# Fitting a minibinder to an EthD family reductase

How can a small protein grip a surface that mixes oily side chains with charged ones? Covering nonpolar groups is favorable if the shapes match, but covering a polar group strips away water that a new partner must replace. That is the problem posed by this site on a bacterial EthD family reductase, formed from helices, a loop and a strand.

The target: MASLSVVYPRSPGATFDYDYYRTKHMPLVGQRWGDAGLTGGEALLGKFGPDGSQAPYFAIGIIHFDTSDSLRAALDGEHASEVIGDIRNFTDVQPIIQINERFVPEI

The starting binder, 80 residues long: SFKHFSVIRLFLRLQLGTPEEIREVLEELKAEGEISDKDAEAVEEFAREGRKRGESPAIIVYDVIVLISEFVRERRRRRQ

This is the structural model for those sequences.
């Protein structure tokens, strides 16, 4: 099980359109990669630091694939330019992207 | 390296969206036969006009990625 994490760091003057991200971008991800081994996803929308300060990240998107091979195939596939190209519609921030092994503990 | 062209590798190479980063990527793509001299110049002109308008580097990167991807795909179709 593999996951892609997409972190949108806050920086001075940067903007992030939460409504577009929530209602347009994340559904697009599901529409384009749903048949490519995508098994789910979630987004963490930045609110505050634990001390009430400004959140250092606008959002953290996490999408899950059945295998690391299917995740890599999606990133290298025909829809990648459309999904990445859509980011300009909700932010002027370059995200930090990494591929993760997914571990879900029983707690 | 663009030995295996992919959109994600292009994205990871264009971290700051500077003229230097874009030029380096385009020179590598030209050397590998993935983009023509004419199309590479069109990409640089596109980025230059975006900077002239005050576009953020991240916006330029997203748009440049889309444009390069289209040129690479078109060239591959013509070679087949």
């Amino acid at each position: 099980m593999a996951s892609l994490s997409v972190v949108y760091p806050r920086s001075p003057g940067a903007t992030f359109d939460y409504d577009y991200y929530r209602t347009k971008h994340m559904p697009l991800v599901g529409q384009r990669w749903g048949d490519a081994g995508l098994t789910g996803g979630e987004a963490l929308l930045g609110k505050f630091g634990p001390d009430g300060s400004q959140a250092p990240y606008f959002a953290i998107g996490i999408i899950h694939f059945d295998t690391s091979d299917s995740l890599r195939a999606a990133l290298d596939g025909e829809h990648a330019s459309e999904v990445i190209g859509d980011i300009r519609n909700f932010t002027d921030v370059q995200p930090i992207i990494q591929i993760n092994e997914r571990f879900v503990p029983e707690i | 390296s663009f030995k295996h062209f992919s959109v994600i590798r292009l994205f990871l190479r264009l971290q700051l969206g500077t003229p230097e980063e874009i030029r380096e990527v385009l020179e590598e793509l030209k050397a590998e036969g993935e983009i023509s001299d004419k199309d590479a110049e069109a990409v640089e002109e596109f980025a230059r006009e975006g900077r002239k308008r005050g576009e953020s580097p991240a916006i330029i990167v997203y748009d440049v990625i889309v444009l390069i991807s289209e040129f690479v795909r078109e060239r591959r179709r013509r070679r087949q």

All structures and outcomes here are computed, and no affinity has been measured. Each round alters the best design so far and is compared with it. The changed residues are always the binder's.

## Round 1: I59P

What does proline do in the binder's fourth helix? The variant is predicted to bind worse. I59 lies against the target's R88 and D92, whereas proline reaches only D92. That lost contact, or proline's effect on the backbone, may be responsible.

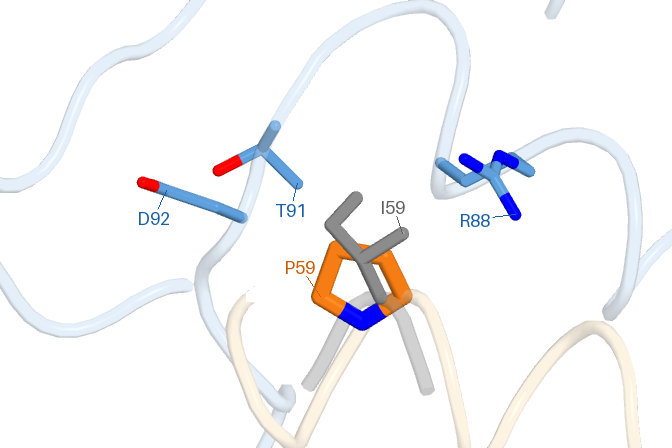
I59P beside target R88, T91 and D92, with the old side chain gray, the new one orange and target residues blue, as in all close-ups. Only one of the repeated predictions is pictured each time, with dashes for its possible hydrogen bonds; a bond that most other predictions lack is treated as absent in the text.

## Round 2: Y62W and R73L

How do tryptophan and leucine fare together in that helix? Predicted binding is far worse, and no reliable complex emerges. Y62 nestles among the target's I84, I87, R88 and P95 and hydrogen-bonds to the backbone of V93, while R73 only grazes the target. Tryptophan's bulk and missing hydroxyl are suspects, though the changes are not separated.

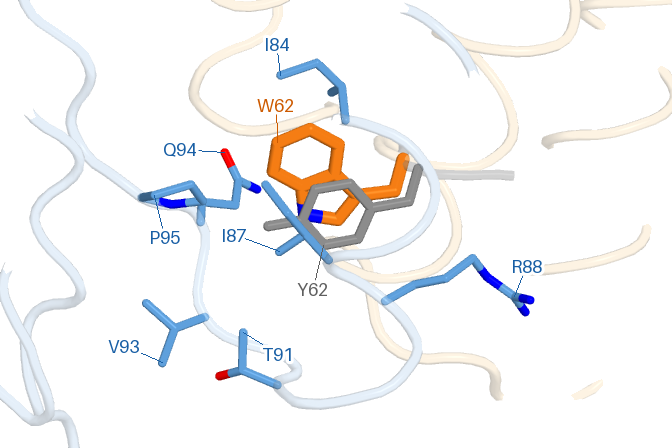
Y62W with target I84, I87, R88, V93 and P95.

## Round 3: F11L and Y62W

What if that tryptophan comes with leucine in the first helix? Again the design is predicted to bind far worse, with its placement uncertain. F11 normally covers the target's Q94, P95 and I97, which a smaller leucine may do poorly. Y62W is common to both rounds, but either change could contribute.

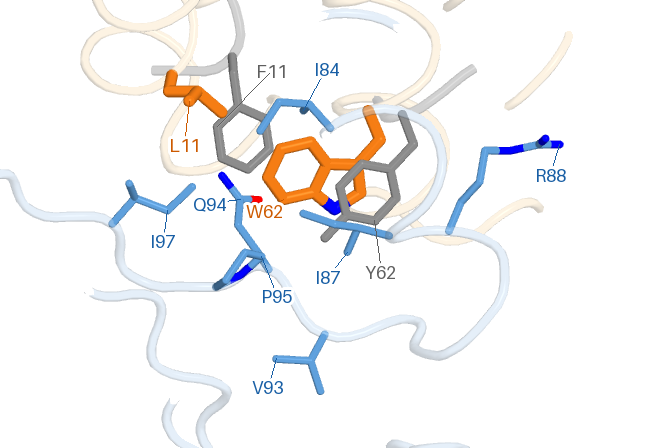
F11L and Y62W with target I87, Q94, P95 and I97.

## Round 4: I8M

Does a flexible, unbranched side chain matter in the first helix? Predicted binding is about the same. Methionine meets the target's L75 and I97 just as isoleucine does, an even nonpolar trade. The starting design stays.

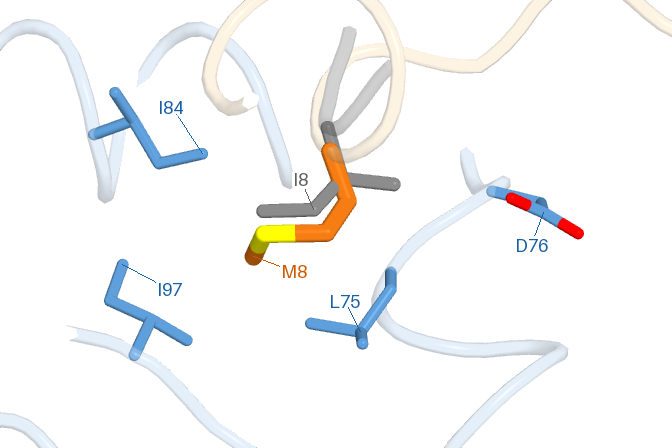
I8M with target L75, I84 and I97.

## Round 5: V7W and I59H

What happens with a ring added to each of these helices? The pair is predicted to bind far worse and has no dependable docking position. V7 sits against the target's small A80 and S81, where tryptophan may not fit. Histidine also puts a polar ring where I59 meets target R88 and D92, so the blame is unresolved.

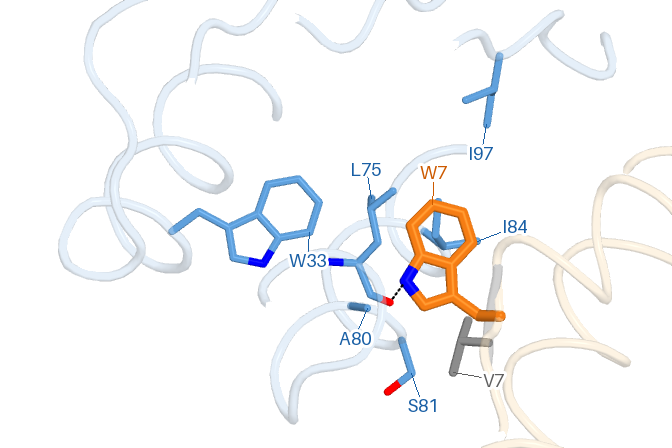
V7W with target L75, A80, S81 and I84.

## Round 6: V7L and Y62L

And with leucine in both helices? Predicted binding is worse. L7 keeps target A80 but loses S81. L62 keeps target I87 and P95 but gives up I84, R88 and the hydrogen bond to V93, which its side chain cannot make. The binder's S6 also loses its hydrogen bond to target D76, suggesting a general loosening.

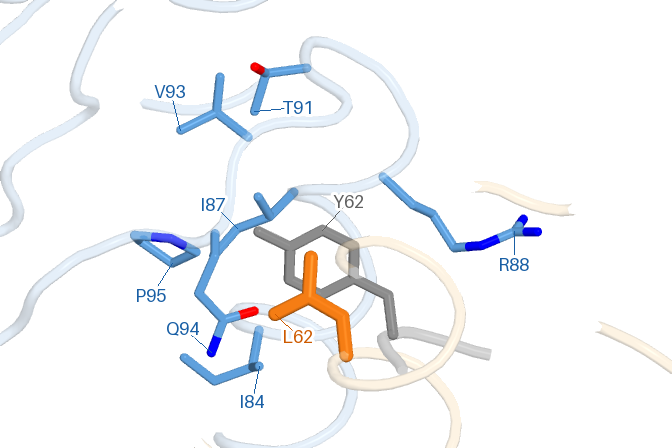
Y62L with target I84, I87, R88, V93 and P95.

## Round 7: D63Q

What follows when an acid in the fourth helix becomes an amide? The design is predicted to bind far worse, and cannot be placed with confidence. D63 forms a salt bridge with the target's R88. Glutamine is polar but neutral, so this lone change suggests that the charge pair anchors the interface.

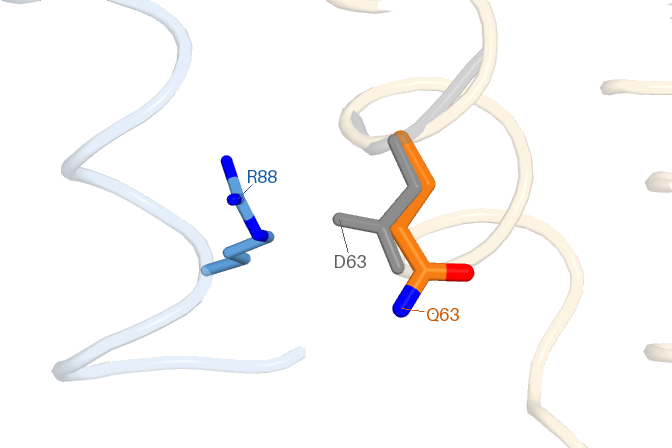
D63Q with target R88.

## Round 8: I59F

How does phenylalanine compare with isoleucine in the fourth helix? It is predicted to bind worse. F59 still meets target R88 and D92, and the binder's E55 gains a salt bridge to R88. These contacts do not explain the decline.

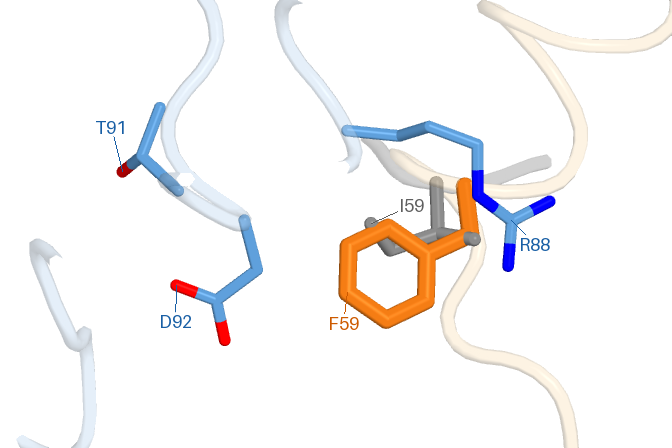
I59F with target R88, T91 and D92.

## Round 9: V7P and I65V

What about proline at the start of the first helix, with valine in the fourth? This pair is predicted to bind better and becomes the best design so far. P7 retains valine's contacts with target A80 and S81, while position 65 still only brushes target I84. Proline often suits a helix's first turn and may steady it, but neither change is tested alone.

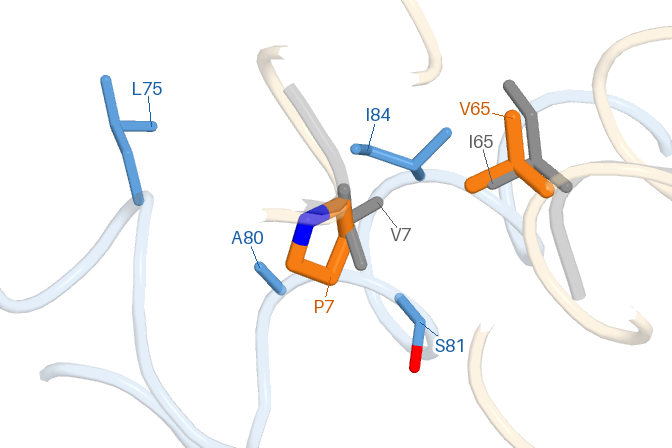
V7P and I65V with target A80, S81 and I84.

## Round 10: R73Y

Does exchanging a charge for a ring late in the fourth helix matter? Predicted binding hardly moves. Arginine skims the target's S81 and tyrosine skims G77, so this position appears peripheral. R73 stays.

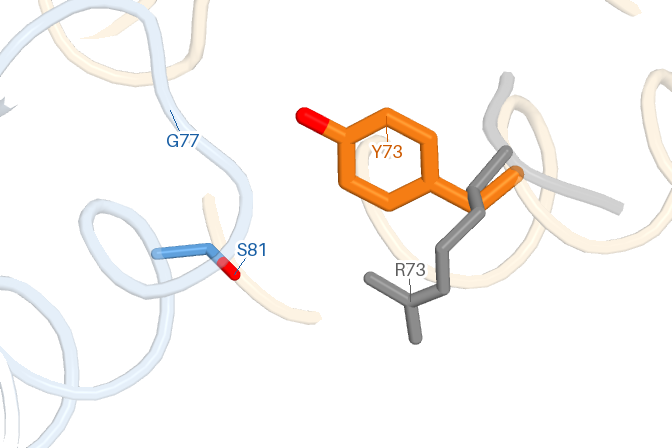
R73Y with target G77 and S81.

## Round 11: P7L

What if the new proline becomes leucine? The result is predicted to bind far worse, with no trustworthy arrangement. Leucine may fit target A80 and S81 less neatly, and it lacks proline's rigidity. L7 does dock in round 6, however, so its cost seems to depend on context.

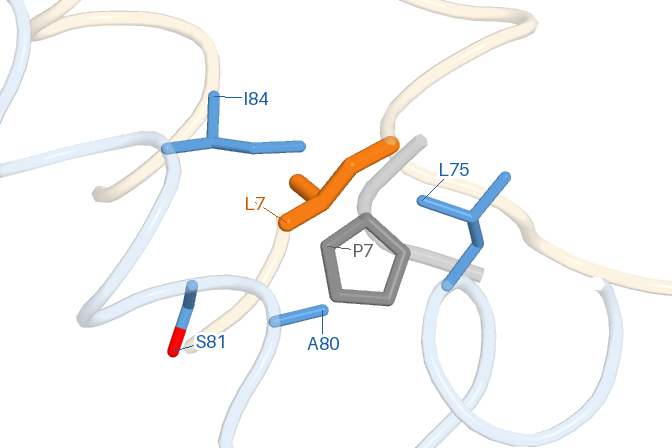
P7L with target L75, A80, S81 and I84.

## Round 12: Y62R

How does arginine fare in place of the fourth helix's tyrosine? Predicted binding is far worse, and the binder shifts. R62 abandons tyrosine's nonpolar seat and its bond to the target's V93 backbone, touching G85 and hydrogen-bonding to N89 instead. A positive charge probably sits badly among isoleucines and beside target R88.

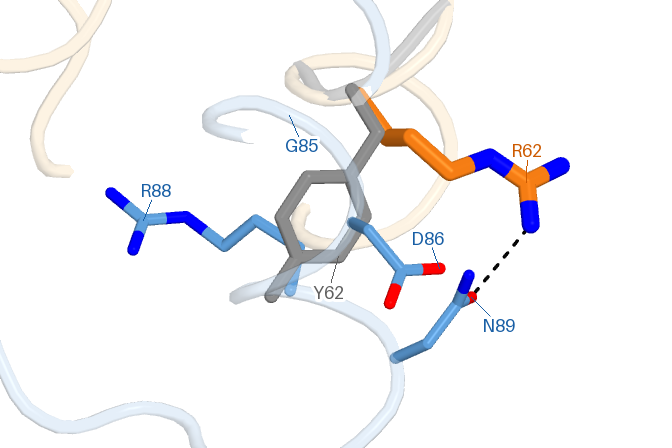
Y62R with target G85, R88 and N89, the old binder laid onto the new pose.

## Round 13: P7L and D63Y

What does leucine at 7 do alongside tyrosine at 63? The design is predicted to bind far worse and finds no convincing position. Tyrosine cannot form the salt bridge to target R88, but P7L alone gives a similar result, so tyrosine's share is unknown.

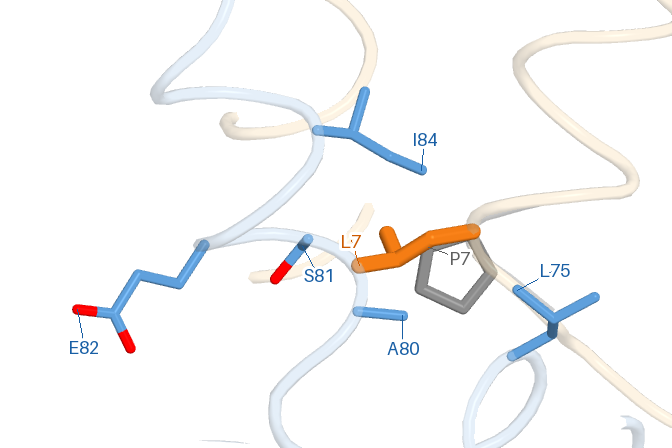
P7L with target A80, S81 and I84, the variant laid onto the earlier design's pose.

## Round 14: Q15E and D63T

What if a binder loop gains an acid while the fourth helix loses one? Predicted binding is far worse. Q15 only grazes target Q94, while E15 and the binder's L14 now make backbone hydrogen bonds to it. T63 hydrogen-bonds to target R88 without a salt bridge. Given round 7, the missing charge is the likelier cause.

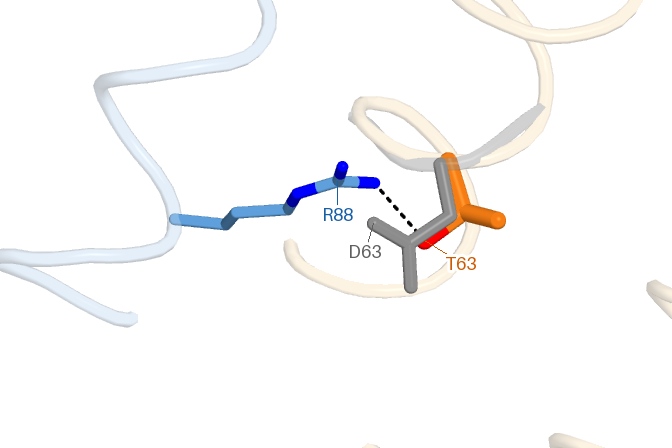
D63T with target R88.

## Round 15: S56Y

What does a large ring do in the loop before the fourth helix? It is predicted to bind far worse. Serine scarcely reaches target D92, whereas tyrosine presses against it, and the binder's V65 closes on target I84. Added contact does not explain the loss, though shielding an acid from water could be costly.

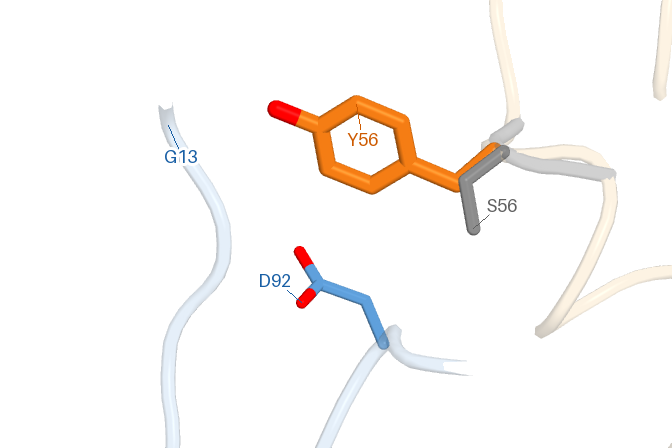
S56Y with target G13 and D92.

## Round 16: E55D

Does shortening an acid in that loop matter? Predicted binding is essentially unchanged. E55 has only a faint contact with target R88, and aspartate has no lasting one, so little seems at stake. E55 stays.

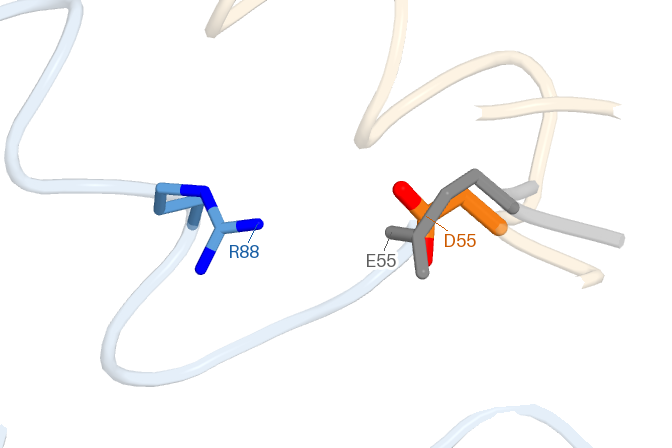
E55D with target R88.

## Round 17: P7F and Y62F

How does phenylalanine fare in both helices? The variant is predicted to bind far worse, and its docking is uncertain. F7 may crowd target A80 and S81, while F62 lacks a hydroxyl to offer the target's V93 backbone. This pair cannot show what the hydroxyl alone is worth.

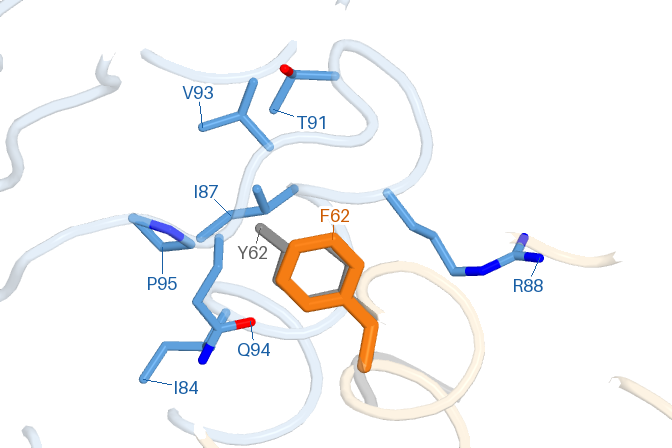
Y62F with target I84, I87, R88, V93 and P95.

## Round 18: I8M

What does methionine do now that P7 and V65 are present? This time the design is predicted to bind better, and the change is kept. Here I8 contacts only target L75, while methionine also reaches I84. The binder's F11 gains target I87 and V65 gains I84, although Y62 loses P95. The contrast with round 4 suggests that the earlier changes let methionine settle differently.

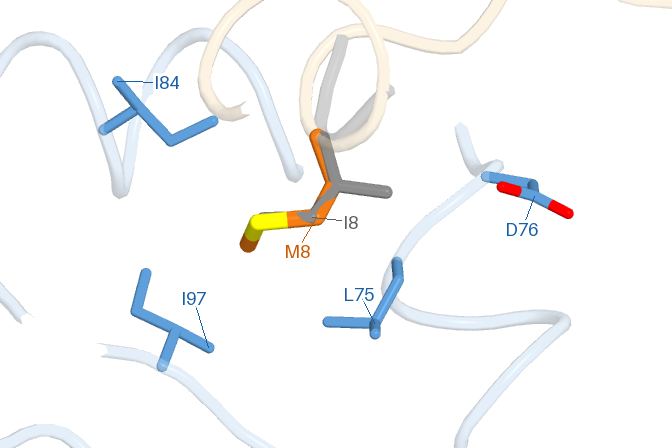
I8M with target L75, I84 and I97.

## Round 19: L16G and I59A

What comes of trimming a loop residue and a fourth-helix residue together? Predicted binding is worse. Position 16 has no persistent target contact either way. A59 loses target D92 and only skims R88, which gains a salt bridge from the binder's E55. Lost packing is a plausible cause, though glycine could also loosen the loop.

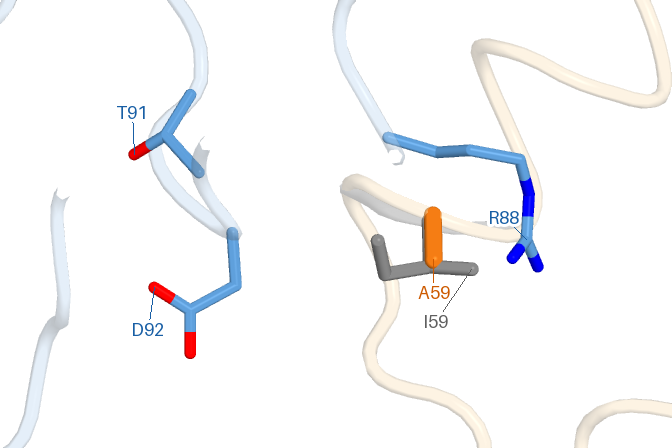
I59A with target R88, T91 and D92.

## What this target wants

The best design overall carries V7P, I8M and I65V. It is predicted to bind far better than the start, with a confidently modelled interface.

Its sequence: SFKHFSPMRLFLRLQLGTPEEIREVLEELKAEGEISDKDAEAVEEFAREGRKRGESPAIIVYDVVVLISEFVRERRRRRQ

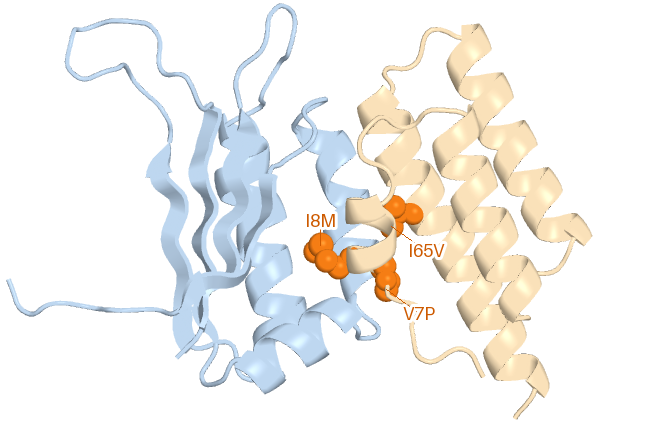
The final complex, with the target pale blue, the binder pale orange and side chains that differ from the start as orange spheres.

The predictions favor a nonpolar center bordered by specific polar bonds. From the binder's first helix, compact P7 meets target A80 and S81, flexible M8 spans L75 and I84, and aromatic F11 covers I84, I87, Q94, P95 and I97. The binder's S6 hydrogen-bonds to target D76 and the L75 backbone.

In the fourth helix, the predictions favor tyrosine at 62, lying against target I87 and R88 and bonding to the V93 backbone, and a negative charge at 63 to pair with R88. Isoleucine at 59 suits target R88 and D92 better than proline or phenylalanine. The binder's small, nonpolar A58 and V65 complete the fit, at target D92 and V93 and at I84 respectively.

They disfavor a neutral residue at 63, arginine at 62, tyrosine at 56 and bulky replacements for P7. Binder positions 55 and 73 tolerate the single changes tried there. Extra contacts alone do not ensure better predicted binding, and a change that is neutral in one design can help in another.